Scientist: A lone tyrosine sits among the leucines and charged side chains of this site. It belongs to a four helix bundle protein from Bacteroidota, possibly one domain of it, and our binder is a nanobody.

Target: MKQVFDLEERMANYSALVLSFCDSIQKTYAGSTIANQLTRSGISVALNYAEAQSAESRKDFVHKMKISLKESRESYMCLRIISKSSLQKSDEMLLNLLKETNELISILVKSIETAKRNLENGNK

Starting binder: EVQLQASGGGLVQAGGSLRLSCAASRSISDMISVGWYRQAPGKQRELVASIMNDGLLVYPDSVKGRFAISRDNAENTVYLQMNSLKPEDTAVYYCNTYVYGQPDFWGQGTQVTVSS

Folding the sequences together gives this model.
């Protein structure tokens, strides 16, 4: 896999993997319902992160990053639900998404905490 | 860095059971996932079982209901209980961990051979 130097590019790749995974989910009523929700949340991770890079203030950046984080956590819960319902065709894709989503959540939490500290320490 | 030592493989008759162990050189409680993969001659390595840090279990259909992964955080050890073994389960079994921001860590394999 090509090394990703840019978190924005990494999140775009993540969203693309989410789309491929969702297309592979069993075509039941429940499968289609959860796939629609995961598709929306998984894309929103990248979209909100990208908007944060164009933020006009540190407060605006933190706000948009928090939305990306919220969508990442929602995506993780969707993946957990899919796993417990055995709706996935590819357990390796599911595991890879669980691992990547978990890591993106950690990155976003750290980025948000750093940005919040800089707001607090901006007068020092 | 994590060192992983897999053991417990061997020769067993179809329908039999084996328990694999994977000892880690440091705490496994901080790992994002720990798991088992296998590779038969001429085939690609494939997932057998994984446990996420929140306790979520992932099994492919080929082993679901027959294999059970577990962990003992106090002993830094991951287990794979393999029941109802079939000849197609014959492979080298590798344990693996994933830690945030790092490539996967792999143990040395242990051979499992299931005779008919």
């Amino acid at each position: 896999m090509k090394q990703v130097f840019d978190l924005e590019e990494r999140m775009a790749n993540y969203s693309a993997l989410v789309l491929s995974f969702c297309d592979s989910i069993q075509k039941t009523y429940a499968g289609s319902t959860i796939a629609n929700q995961l598709t929306r949340s998984g894309i929103s991770v990248a979209l909100n992160y990208a908007e944060a890079q164009s933020a006009e203030s540190r407060k605006d950046f933190v706000h948009k990053m928090k939305i990306s984080l919220k969508e990442s956590r929602e995506s993780y819960m969707c993946l957990r639900i899919i796993s417990k319902s055995s709706l996935q065709k590819s357990d390796e894709m599911l595991l890879n998404l669980l691992k990547e989503t978990n890591e993106l959540i950690s990155i976003l939490v750290k980025s948000i905490e750093t940005a919040k500290r800089n707001l607090e320490n901006g007068n020092k | 860095e994590v060192q992983l030592q897999a053991s417990g493989g061997g020769l067993v008759q179809a329908g039999g059971s084996l328990r694999l162990s994977c000892a880690a050189s440091r705490s496994i409680s901080d790992m994002i996932s720990v798991g088992w993969y296998r590779q038969a001659p001429g085939k690609q390595r494939e997932l057998v079982a994984s446990i996420m840090n929140d306790g979520l279990l992932v099994y492919p259909d080929s082993v679901k209901g027959r294999f059970a992964i577990s962990r003992d955080n106090a002993e830094n050890t991951v287990y794979l209980q393999m029941n109802s073994l079939k000849p197609e389960d014959t492979a080298v079994y590798y344990c693996n961990t994933y830690v945030y921001g790092q490539p996967d860590f792999w143990g040395q394999g242990t051979q499992v051979t299931v005779s008919s």

How should I read the outcomes?

Colleague: As educated guesses, since structures and binding effects alike are computed rather than measured. Numbering is sequential along each chain, with no antibody scheme. The tyrosine is the target's Y76. Mutations are always in the binder and the contacts named are target residues. Each mutant is made from the best design so far, the incumbent.

Scientist: What is the impact of I32->P, S50->D, Y59->D and G101->L? I32 in CDR1 rests on N102. In CDR2, S50 meets L95 and Y59 grazes D91. In CDR3, G101's backbone hydrogen-bonds to E103.

Colleague: Predicted binding strength falls sharply, with no reliable pose. A charge against greasy L95 could be costly, but these mutations can't be separated.

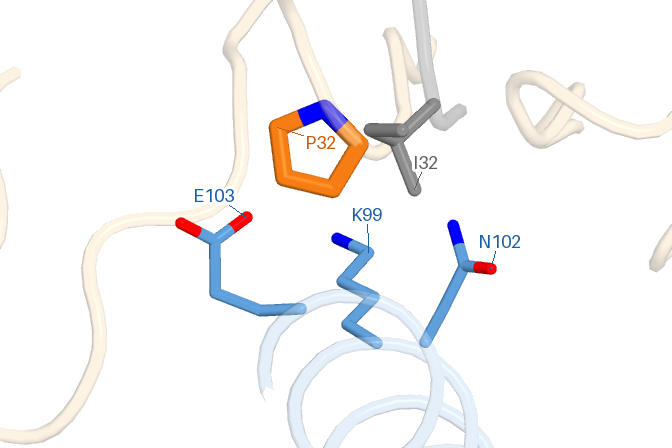
I32->P near target K99, N102 and E103, with the old side chain gray, the new orange and target residues blue. Each close-up shows one of several predicted models, with close polar atoms joined by dashes; the text follows the consensus of the predictions, so the two can differ.

Scientist: What's the outcome of I32->N, L56->A, Y98->L and P103->R? I32 touches N102, and CDR2's L56 lies against R80 and L98. In CDR3, Y98 leans on K99 and hydrogen-bonds to E103, while P103 has no lasting partner.

Colleague: A large predicted reduction, and the placement becomes uncertain. Lost packing and Y98's lost hydroxyl may both contribute.

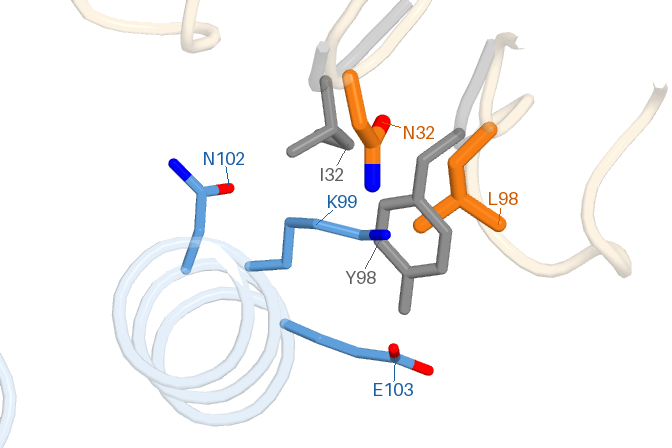
Y98->L and I32->N, laid onto the earlier pose, near target K99, N102 and E103.

Scientist: Do M52->Y, Y59->Q and G101->A improve recognition? CDR2's M52 covers L98 and K99, Y59 brushes D91, and G101 bonds to E103.

Colleague: No, modelled recognition is much worse, without a trustworthy pose. Perhaps the ring crowds the helix, or the loop needs glycine's flexibility.

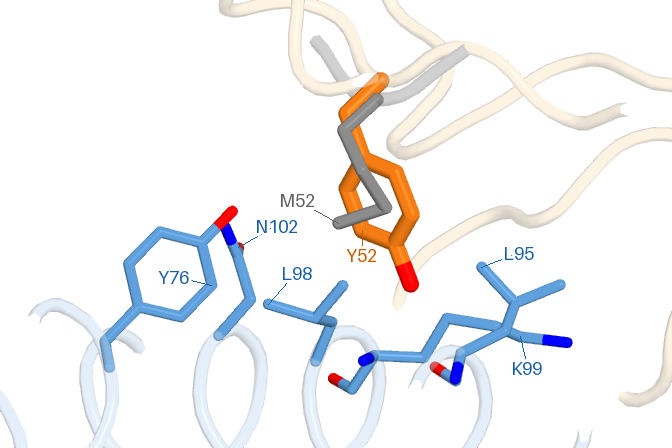
M52->Y, laid onto the earlier pose, near target L95, L98 and K99.

Scientist: Suppose L56->Q comes alone, replacing the leucine against R80 and L98.

Colleague: Binding is expected to weaken greatly, and no clear pose emerges. An amide probably substitutes poorly for leucine against L98 and the hydrocarbon stem of R80.

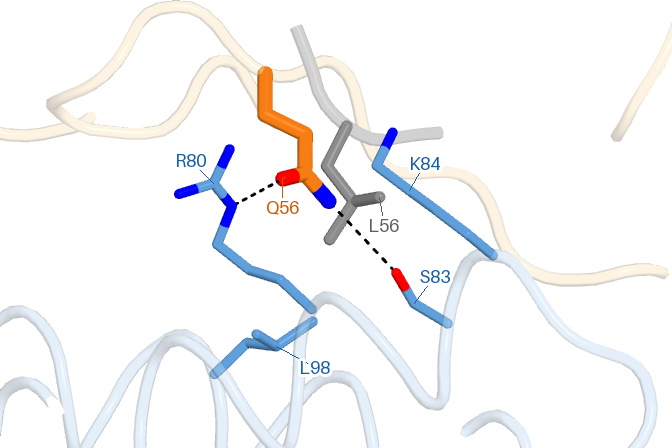
L56->Q near target R80, S83, K84 and L98.

Scientist: After I32->Y, M52->F, Y100->R and D104->T, how well does it bind? I32 meets N102, and M52 meets L98 and K99. In CDR3, Y100 lies on E103 and I107, and D104 salt-bridges K99.

Colleague: Far less well, by prediction, and its position is unresolved. Threonine cannot keep the salt bridge and the new rings may crowd, though none is tested alone.

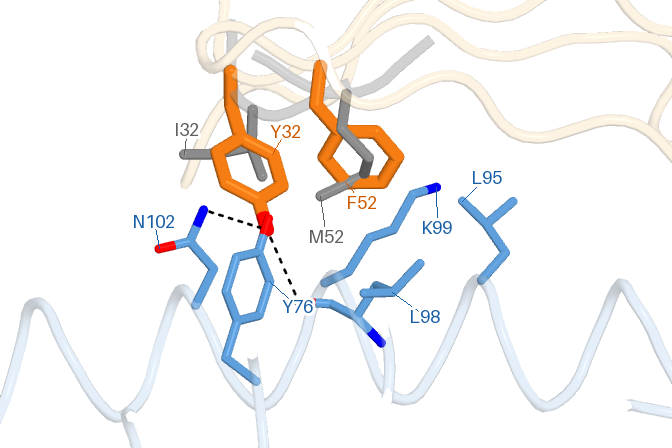
M52->F and I32->Y near target L98, K99 and N102.

Scientist: Is the effect of L56->D, Y98->K and G101->Y positive, negative or null? L56 touches R80 and L98, Y98 touches K99 and E103, and G101 bonds to E103.

Colleague: Strongly negative for computed affinity, with no dependable pose. Position 56 again loses its hydrophobic side chain, and the new lysine might repel K99.

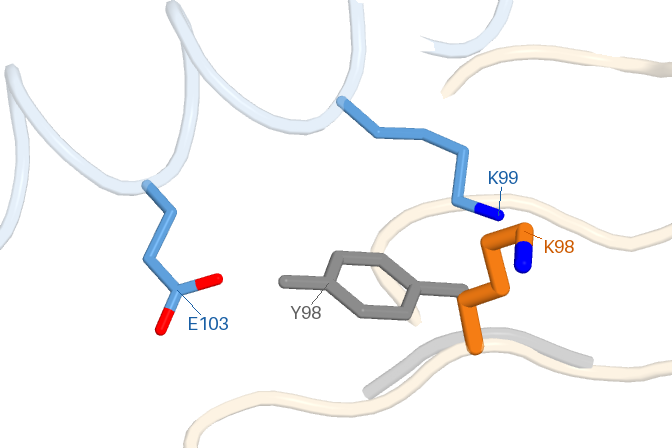
Y98->K, laid onto the earlier pose, near target K99 and E103.

Scientist: What impact do L56->N, L57->E, V58->W and Y59->D have in CDR2? Beyond L56's usual contacts, the touches are faint: L57 with S83, V58 with S83, D91, L94 and L98, and Y59 with D91.

Colleague: Predicted strength drops steeply, and the binder finds no definite position. Another polar residue at 56 might suffice, though tryptophan could also be too bulky.

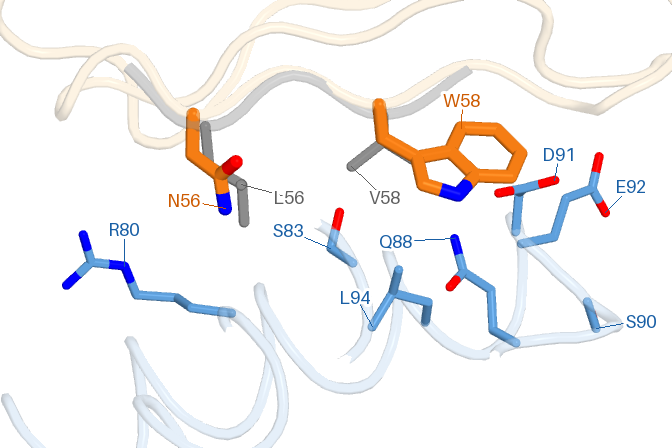
V58->W and L56->N, laid onto the earlier pose, near target R80, S83, D91 and L94.

Scientist: What comes of M52->L, Y98->Q, Y100->H and D104->E? M52 covers L98 and K99, Y98 meets K99 and E103, Y100 meets E103 and I107, and D104 pairs with K99.

Colleague: A predicted improvement, making this the incumbent. L52 nestles against L95 and L98. Q98 keeps the K99 contact without the E103 bond, H100 hydrogen-bonds to E103 and touches S106, and E104 keeps the salt bridge. Leucine may fit the hydrophobic patch better, but the credit belongs to the set.

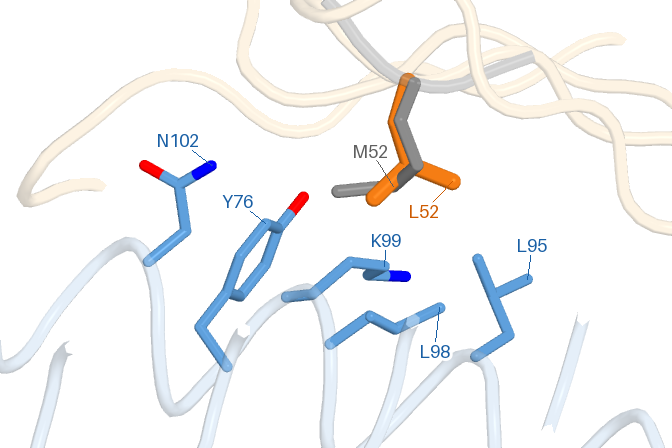
M52->L near target L95, L98 and K99.

Scientist: Does D54->L in CDR2 improve recognition? D54 sits against Y76, hydrogen-bonds to it and now salt-bridges R80.

Colleague: No, predicted recognition worsens greatly, leaving no credible pose. Leucine can make neither polar bond, which likely explains the loss.

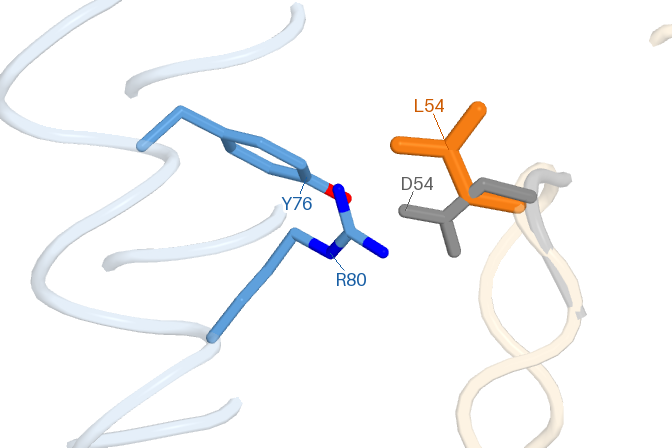
D54->L, laid onto the earlier pose, near target Y76 and R80.

Scientist: Suppose we introduce V58->I, where valine just skims D91, L95 and L98.

Colleague: Modelled binding improves, and this becomes the incumbent. I58 makes firmer contact with D91, so the extra carbon plausibly fills a small gap.

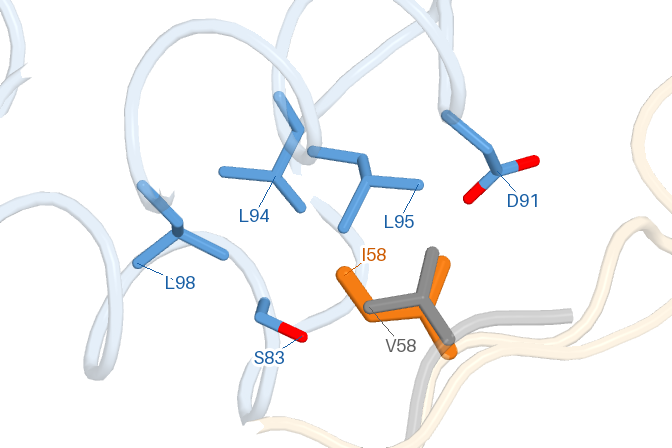
V58->I near target D91, L94, L95 and L98.

Scientist: How well does it bind after S33->D, S50->T, L57->I and Q98->R? CDR1's S33 and CDR3's Q98 both touch K99, S50 meets L95, and L57 grazes S83.

Colleague: Much less well, the prediction says, with the pose in doubt. Arginine beside K99 may be unfavorable, but the other mutations could matter too.

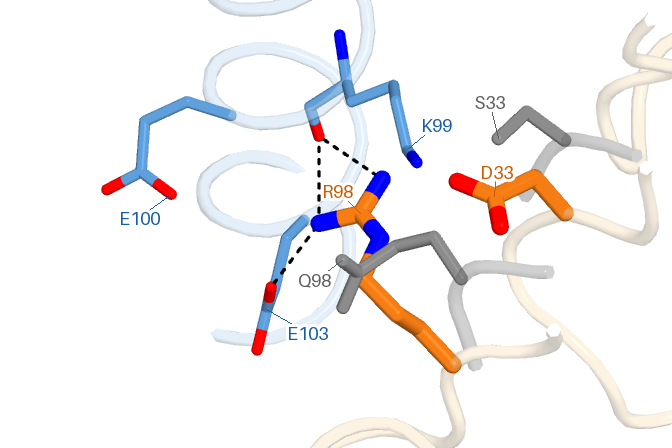
Q98->R and S33->D near target K99, E100 and E103.

Scientist: What sign has the effect of M31->F in CDR1, where methionine has no consistent contact?

Colleague: Essentially null for predicted affinity, so the incumbent stays. The ring doesn't engage the target either, presumably being too far away.

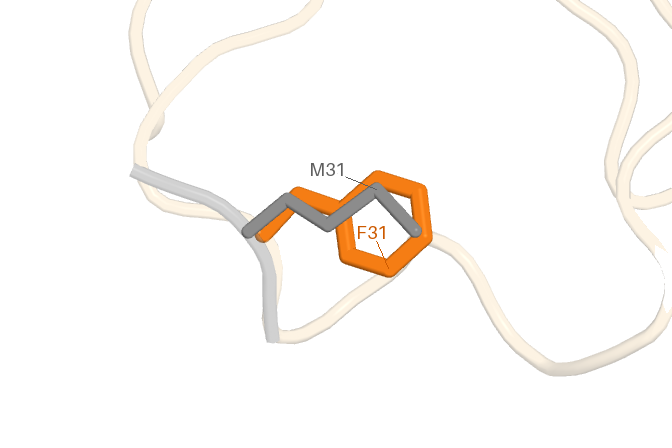
M31->F, with no target residue close enough to draw.

Scientist: And the impact of V34->M, V99->I and H100->Y? CDR1's V34 has no steady partner, and CDR3's V99 brushes E103. H100 lies against N102, E103 and S106, bonding to E103.

Colleague: Computed strength decreases greatly, and the pose shifts. M34 and I99 have no steady contacts, while Y100 moves to I107 and K110 and hydrogen-bonds to S111. I32 trades K99 and N102 for S106, S33 leaves K99 to bond with E103, and L52 gains K99. The binder seems to slide along the helix into a poorer fit.

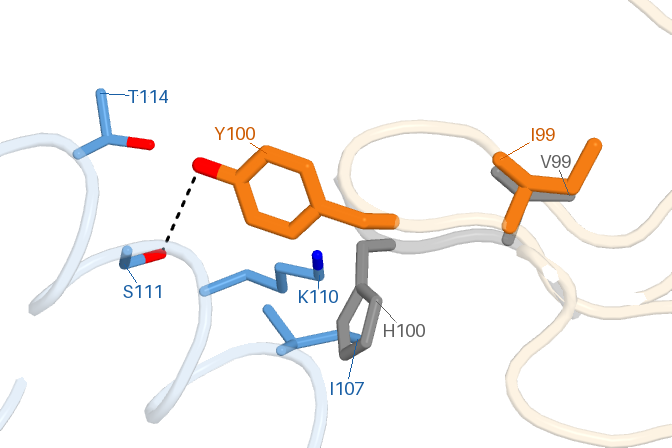
H100->Y and V99->I, with the old binder laid onto the new pose, near target I107, K110 and S111.

Scientist: What's the outcome of L57->A, given leucine's faint touch on S83?

Colleague: No meaningful predicted shift, and the incumbent stands. Alanine loses that touch, which apparently contributes little.

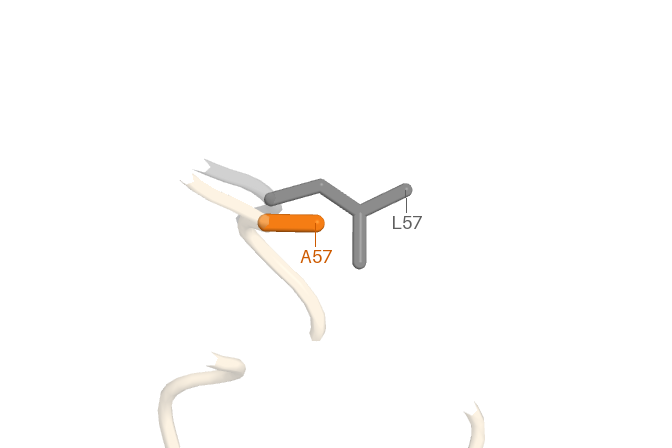
L57->A, with no target residue near enough to draw.

Scientist: Do L57->T, V99->I and H100->Y improve recognition? L57 grazes S83, V99 grazes E103, and H100 meets N102, E103 and S106.

Colleague: Yes, predicted recognition improves, giving a new incumbent. T57 and I99 keep the light touches. Y100 lies on N102, E103 and S106, with its hydrogen bond going to N102. The mutant that slid shares both CDR3 mutations, so V34->M may have disturbed the fold there, although L57->T could be helping here.

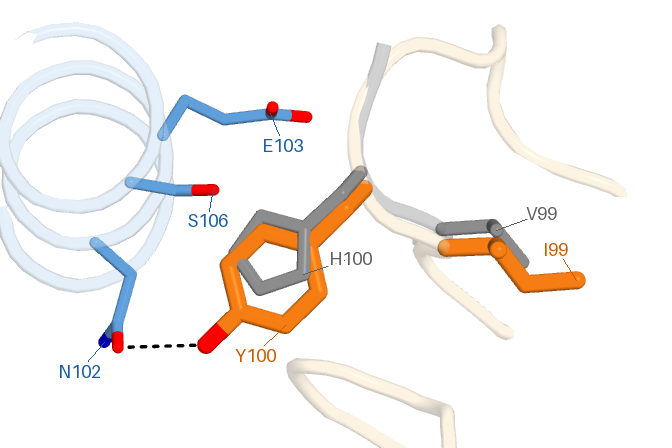
H100->Y and V99->I near target N102, E103 and S106.

Scientist: Suppose M31->F, I32->N and Q98->L are introduced. M31 has no regular partner, I32 spans K99, N102 and E103, and Q98 touches K99 and now bonds to E103.

Colleague: Expected binding weakens severely, with no settled pose. M31->F alone looks neutral, so I suspect lost packing at 32 or the lost hydrogen bond at 98.

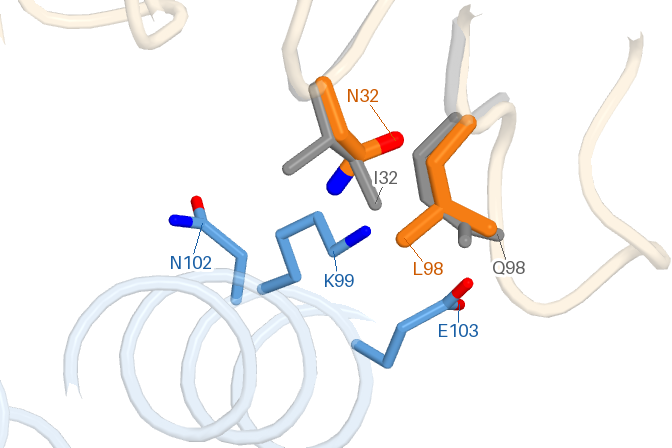
I32->N and Q98->L, laid onto the earlier pose, near target K99, N102 and E103.

Scientist: After L52->Y, I58->V, I99->Y and G101->D, how does it bind? L52 covers L95 and L98, I58 meets D91, L94 and L95, I99 skims E103, and G101 bonds to E103.

Colleague: Far worse in the prediction, and it can't be placed reliably. This undoes the gain at 58, returns a ring to 52 and puts an acid near E103. Any could contribute.

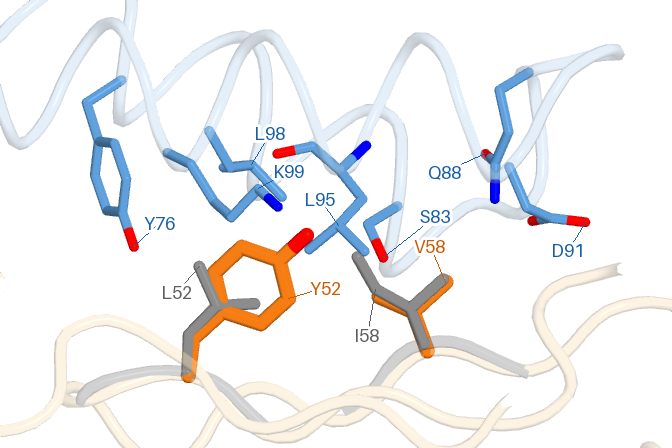
L52->Y and I58->V, laid onto the earlier pose, near target D91, L95 and L98.

Scientist: Which design is best overall?

Colleague: The incumbent, with a confidently modelled interface and predicted binding far better than the start's. It carries M52->L, L57->T, V58->I, Y98->Q, V99->I and D104->E, with tyrosine restored at 100.

Final binder: EVQLQASGGGLVQAGGSLRLSCAASRSISDMISVGWYRQAPGKQRELVASILNDGLTIYPDSVKGRFAISRDNAENTVYLQMNSLKPEDTAVYYCNTQIYGQPEFWGQGTQVTVSS

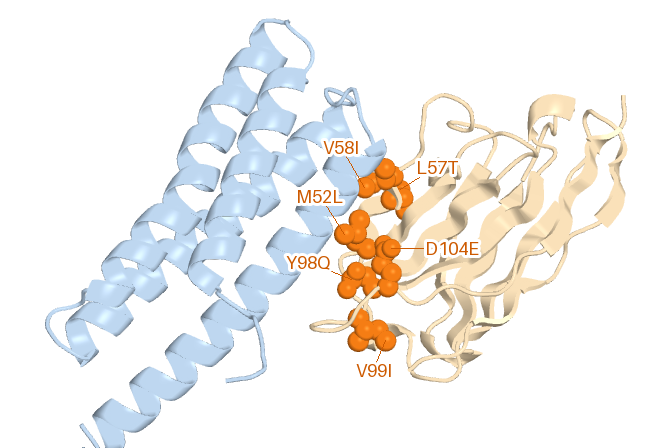
The final complex, with the target pale blue, the binder pale orange and side chains differing from the start as orange spheres.

Scientist: So what does this target want?

Colleague: The predictions favor moderate-sized aliphatic side chains over its leucines L94, L95 and L98, supplied by binder L52, L56, I58 and framework L47, whose backbone also bonds to target E92. They favor aspartate at binder 54 for target Y76 and R80, and an acid at binder 104 for target K99. Around target N102 and E103, they favor binder I32 for packing, with N53, Q98, Y100 and the G101 backbone for hydrogen bonds. Binder positions 31 and 57 look tolerant.

The clearest things to avoid are a polar residue at binder 56 and losing the aspartate at 54. Rings at 52, positive charges at 98, V34->M and replacements for I32, S50 or G101 also look unfavorable, though they appear only alongside other mutations.